User: The target is 3-hydroxyacyl-[acyl-carrier-protein] dehydratase from a Gemmatimonadota bacterium.

Target sequence: MLLVDRITEYEAGRRIVGIKNVTINEPFFQGHYPGHPVMPGVLVIEAMAQVGGLLLMDQIENCEDKVVYFMSLDNVKWRRPITPGDTIVFELELTKYRRQVCKMRGCAYVEGKLAAEADLMARIVDR

Starting minibinder: GPIRLSAAFQIELFALYLIHQNRRGKMSKEEAIRRYRKYVEEYVDDPDERRFANEVLKYLKRLPN

Predicted starting complex, target first:
Amino acid sequence: MLLVDRITEYEAGRRIVGIKNVTINEPFFQGHYPGHPVMPGVLVIEAMAQVGGLLLMDQIENCEDKVVYFMSLDNVKWRRPITPGDTIVFELELTKYRRQVCKMRGCAYVEGKLAAEADLMARIVDR
Amino acid sequence: GPIRLSAAFQIELFALYLIHQNRRGKMSKEEAIRRYRKYVEEYVDDPDERRFANEVLKYLKRLPN
Repeated sequence: MLLVDRITEYEAGRRIVGIKNVTINEPFFQGHYPGHPVMPGVLVIEAMAQVGGLLLMDQIENCEDKVVYFMSLDNVKWRRPITPGDTIVFELELTKYRRQVCKMRGCAYVEGKLAAEADLMARIVDR
Repeated sequence: GPIRLSAAFQIELFALYLIHQNRRGKMSKEEAIRRYRKYVEEYVDDPDERRFANEVLKYLKRLPN
């Protein structure tokens, strides 16, 4: 059920790259769509946010006692459908981090072509 | 997002963090599992979320020693 298979590049406090291999047996293809399996765009953004969230988790003390709370998504674009057999490469870059508010630029690529993108804003709060 | 989806996100994120620390050599498999189990005990009280968290634990159990 993890939407991120592996972290392949990591620059603490700056940039992170993760991947997901998309297989025909993923539960989110059931009914989406008959004869035309397409990964739901909200799940692409969720996976992107998890890769970015990992970058933030490594920046904070006692991270198990914190919540990374994605407050907003801006400039969200789904440019290409993602289908079984694709490997998604998520690239997240920290663009601002002030007062427990973090902004990130996120991109998702398939075979080197941009498939999705978003600007993400997160807040780190205590449980 | 829905509260249930939000909880699943946080559970997955913490598991991913522990896996990342293990793969960087900063945390043993045993310590990652111990911290994950403690996290679930302290912060995950809904039965459906606990069931989900137990499925996620399987990824930690497959880490190399």

Advisor: All structures and binding effects here are a model's predictions, presumably reasonable but not measured.

User: Is the binder with F9N, L13E and R24K predicted to outperform the starting design?

Advisor: No, it underperforms badly, with no reliable pose. Originally, first-helix F9 lies against target E46, A49, Q50 and F70, L13 against Q50, G53, L54, M57 and V68, and R24 pairs with target D58. Polar replacements probably suit this largely hydrophobic surface poorly.

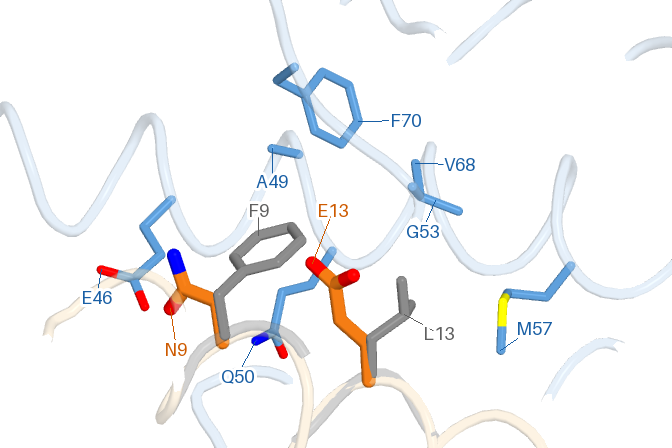
L13E and F9N overlaid on the earlier pose near target Q50, M57 and F70, with old side chains gray, new ones orange and target residues blue. Only one of the repeated predictions is pictured each time, with dashes for its possible hydrogen bonds; the text counts only contacts that most of the models share.

User: How does F9M with Y17K and R24Y fare?

Advisor: Far worse in the prediction, with no dependable placement. It removes F9's ring, R24's charge and the Y17 ring that covers target L54, M57 and C63. Any of these could matter.

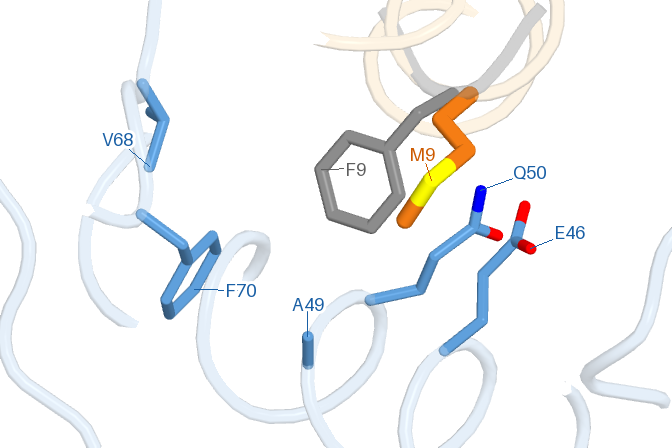
F9M overlaid on the earlier pose near target A49, Q50 and F70.

User: Is predicted binding stronger or weaker with E12A?

Advisor: Neither; about equal. Binder E12 touches target L2 and hydrogen-bonds to Q50, but sits near negatively charged E46. Alanine only grazes L2 and Q50, so lost contact and relieved repulsion may cancel.

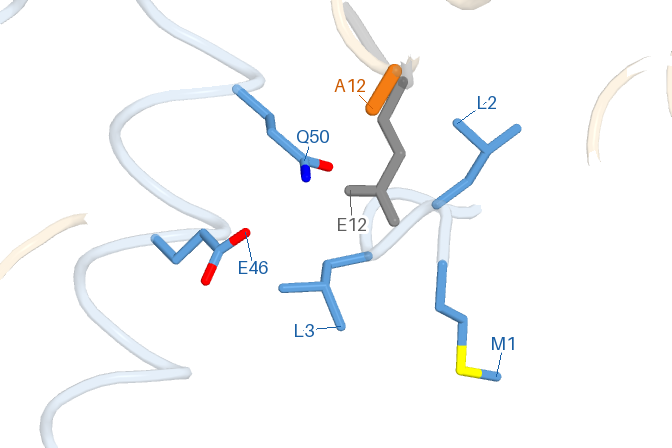
E12A beside target L2, E46 and Q50.

User: Would F9K, L16F and R35F help or hurt?

Advisor: They are predicted to hurt greatly, leaving the pose uncertain. Hydrophobic F9 becomes charged, L16 grows bulkier where it meets target V4 and Q50, and second-helix R35 can no longer form its salt bridge to target E64.

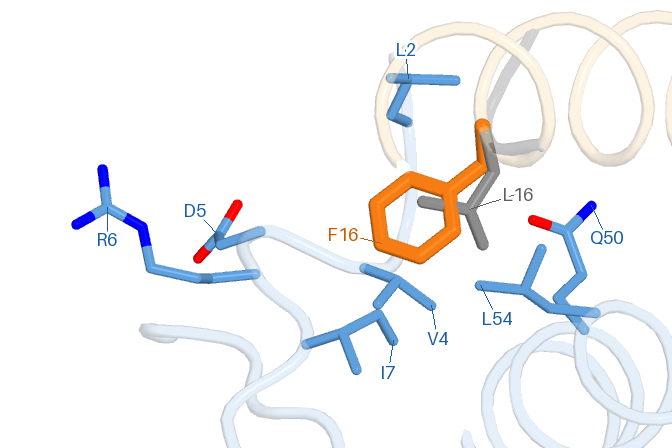
L16F overlaid on the earlier pose near target V4 and Q50.

User: Does F14H with I19V and H20D outperform the start?

Advisor: No, it is predicted to underperform. Binder position 14 still meets target E64, while 19 loses its faint touch on L2. D20 keeps histidine's contacts with target I7 and L54 but loses Y10. A charge may suit that hydrophobic patch poorly, though it isn't tested alone.

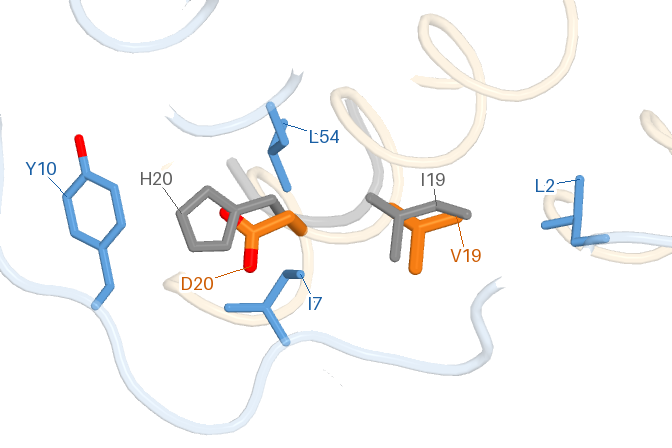
H20D and I19V near target L2, I7, Y10 and L54.

User: How do L13N, Y17L and Y59K fare?

Advisor: Far worse, with no trustworthy pose predicted. Binder L13 turns polar, Y17 shrinks, and third-helix Y59, which rests on target L2, becomes charged. Weakened hydrophobic packing is a plausible cause.

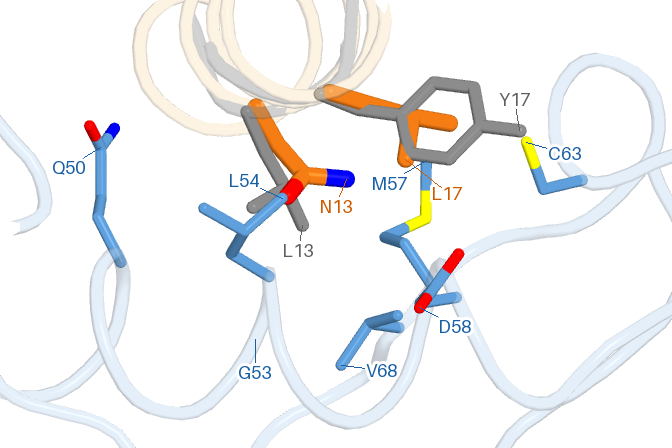
L13N and Y17L overlaid on the earlier pose near target L54, M57 and V68.

User: Stronger or weaker with L5N?

Advisor: Stronger, as modelled. L5, in the binder's opening loop, has no lasting target contact. Asparagine lies against target Y69 and hydrogen-bonds to the F70 backbone, probably anchoring the loop to that strand. This becomes the working design.

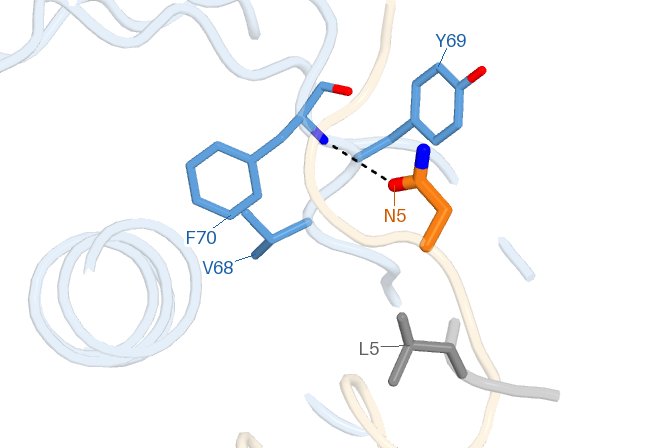
L5N near target V68, Y69 and F70, with the old binder overlaid on the new pose.

User: Would adding E12Q help or hurt?

Advisor: Neither, the model suggests. Glutamine keeps the contact with target L2, dropping both the repulsion from E46 and the hydrogen bond to Q50. As with alanine, the trade looks even, and E12 stays.

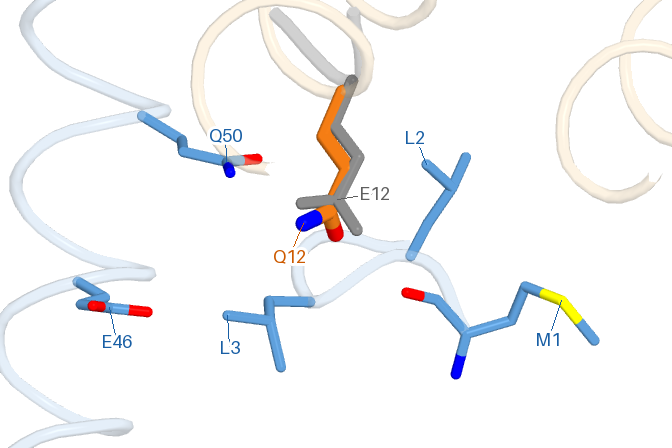
E12Q beside target L2, E46 and Q50.

User: Does I19L outperform the working design?

Advisor: No, predicted performance is on par. Either side chain only brushes target L2, so reshaping it seems to matter little. I19 stays.

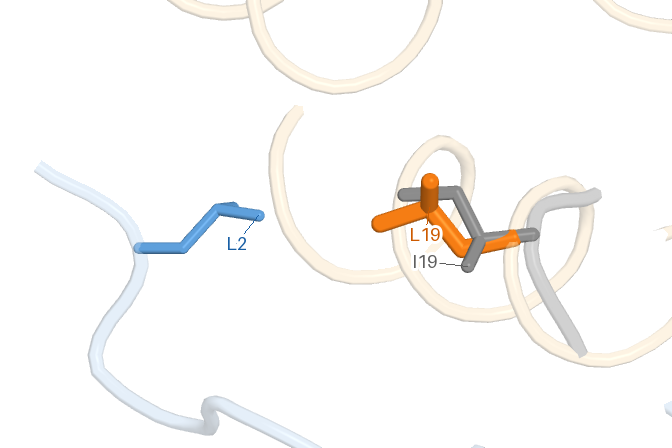
I19L beside target L2.

User: How do F9A, R23E and Y43E fare?

Advisor: Far worse, by prediction. A9 loses F9's hold on target E46, A49, Q50 and F70. E23 removes a like-charge encounter with target R6 but finds no steady partner. Second-helix E43 gains a salt bridge to target R127, yet faces negative D65, to which tyrosine hydrogen-bonds. Losing F9's ring is a likely contributor.

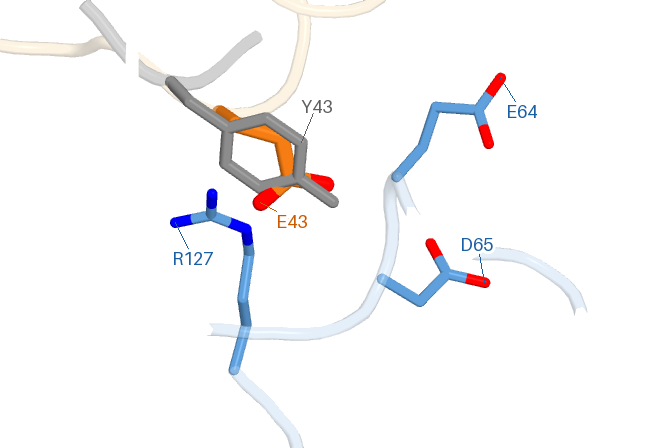
Y43E near target E64, D65 and R127.

User: Stronger or weaker with F9Y?

Advisor: Predicted to be weaker. Tyrosine retains target A49, Q50 and F70 and hydrogen-bonds to the A49 backbone, but loses E46, while binder L16 slips off target V4. The site seems to accommodate the extra hydroxyl poorly.

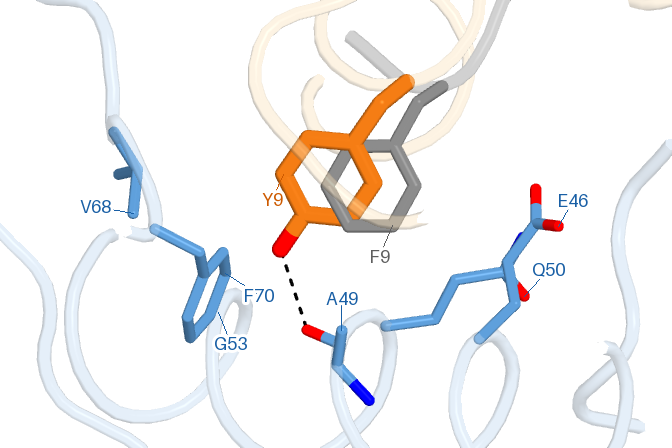
F9Y among target E46, A49, Q50 and F70.

User: Would E12I, R24I and Y39Q help or hurt?

Advisor: They are expected to hurt. I12 touches target M1, L2 and Q50, but I24 gives up Y10 and the D58 salt bridge. Second-helix Q39 trades tyrosine's contacts with target E64 and R127 for a hydrogen bond to the E64 backbone. Since position 12 tolerates other substitutions, the losses at 24 and 39 are likelier causes.

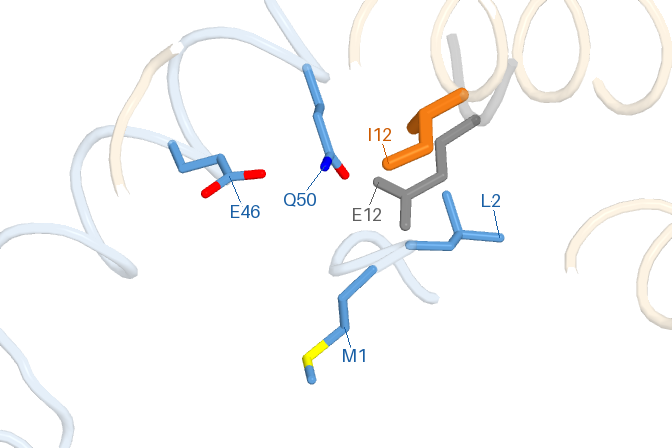
I12, from substitution E12I, near target M1, L2 and Q50.

User: Does H20F outperform the working design?

Advisor: Yes, it is predicted to, and it is carried forward. Phenylalanine keeps histidine's contacts with target I7 and Y10, though not L54, and binder E12 gains a hydrogen bond to the target's M1 backbone. A nonpolar ring probably matches I7 and Y10 better.

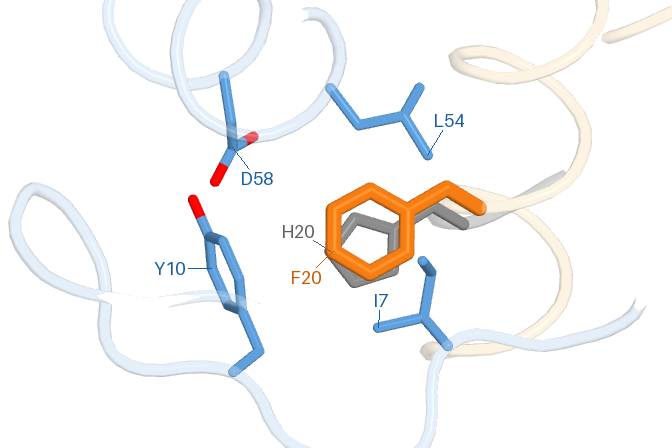
H20F near target I7, Y10 and L54.

User: How do I3P, F14L and Y39F fare?

Advisor: Better in the prediction, so all three join the working design. Loop residue I3 contacts target I45, A49, F70, L73 and L120, whereas proline only skims E46. L14 still meets target E64, and F39 lies against E64 and R127 without tyrosine's hydrogen bond to R127. Binder R4 now reaches target F70, and Y17 touches L54 and hydrogen-bonds to D58. With so much lost at position 3, the contacts don't readily explain the gain.

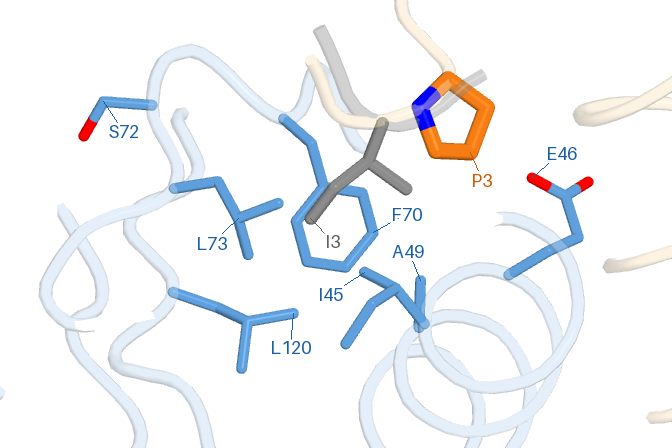
I3P near target I45, E46, F70 and L73.

User: Stronger or weaker with R4L, E12Q and E42K?

Advisor: Neither; predicted binding is about equal, so none is kept. L4 extends arginine's contact with target F70 to E46, A49 and L73. Q12 hydrogen-bonds to target Q50, and second-helix K42 turns repulsion from D65 into a salt bridge. However, binder Y17 loses target L54 and D58, perhaps offsetting these gains.

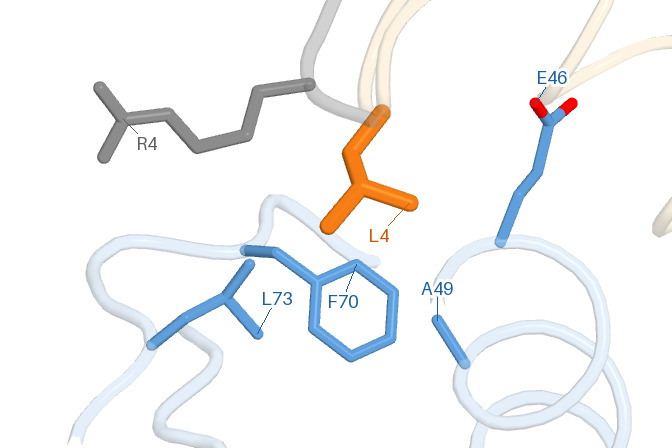
R4L near target E46, A49, F70 and L73, with the old binder overlaid on the new pose.

User: Would R4L alone help or hurt?

Advisor: Neither, as computed. Leucine again adds target E46, A49 and L73, so broader contact here does not by itself improve the prediction. R4 stays.

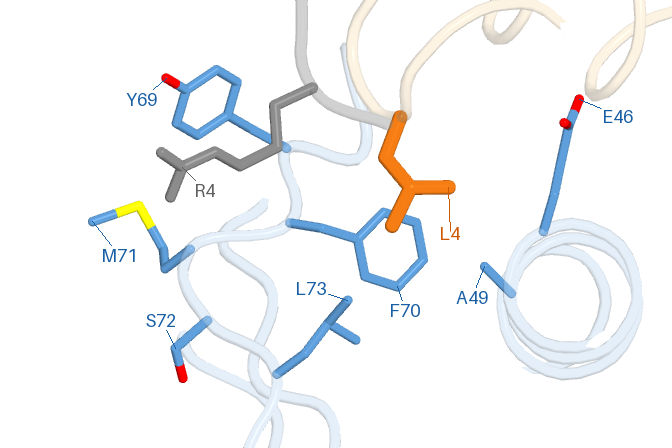
R4L beside target E46, A49, F70 and L73.

User: Does Q10D with N22H and F52Y outperform the working design?

Advisor: Yes, it is predicted to, and all three are kept. First-helix D10 exchanges glutamine's contacts with target V67 and the V68 backbone for a salt bridge to R127. Position 22 stays out of steady contact. On the third helix, F52 only brushes target M1, while tyrosine hydrogen-bonds to its backbone. Either new polar link could contribute.

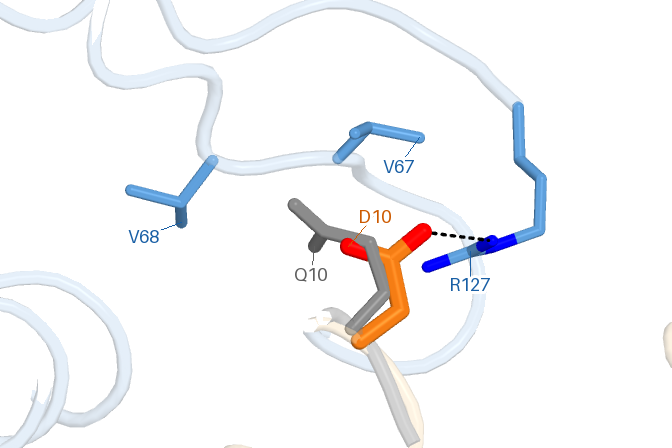
Q10D near target V67, V68 and R127.

User: Which design is best overall?

Advisor: That one, carrying I3P, L5N, Q10D, F14L, H20F, N22H, Y39F and F52Y. It is predicted to bind far better than the start, with a confidently modelled interface.

Final sequence: GPPRNSAAFDIELLALYLIFQHRRGKMSKEEAIRRYRKFVEEYVDDPDERRYANEVLKYLKRLPN

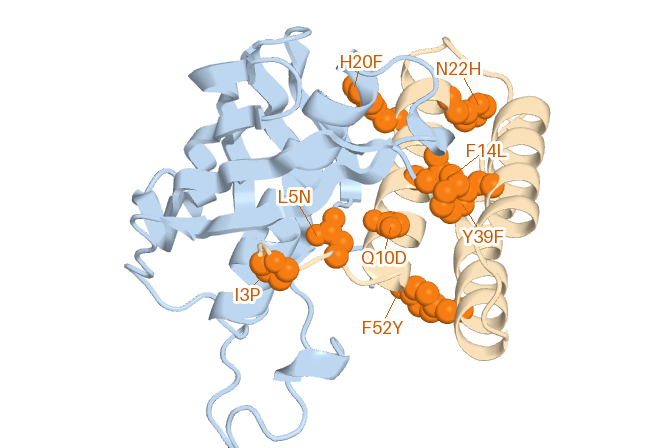
The final complex, with the target pale blue, the binder pale orange and side chains that differ from the start as orange spheres.

User: What does this target want from a binder?

Advisor: The predictions favor a hydrophobic face on the first helix: F9 against target A49 and F70, L13 and L16 around Q50 and L54, Y17 over M57 and C63, and F20 against I7 and Y10. Around it, they favor N5 hydrogen-bonding to the target's V68 and F70 backbone. The best design also pairs binder D10, R24 and R35 with target R127, D58 and E64, and binder Y52 with the M1 backbone, though none of these is tested alone.

Binder positions 4, 12 and 19 tolerate the single substitutions tried. The predictions disfavor even tyrosine in place of F9, and combinations that put small, polar or charged residues at 9, 13, 17 or 20, or replace R24.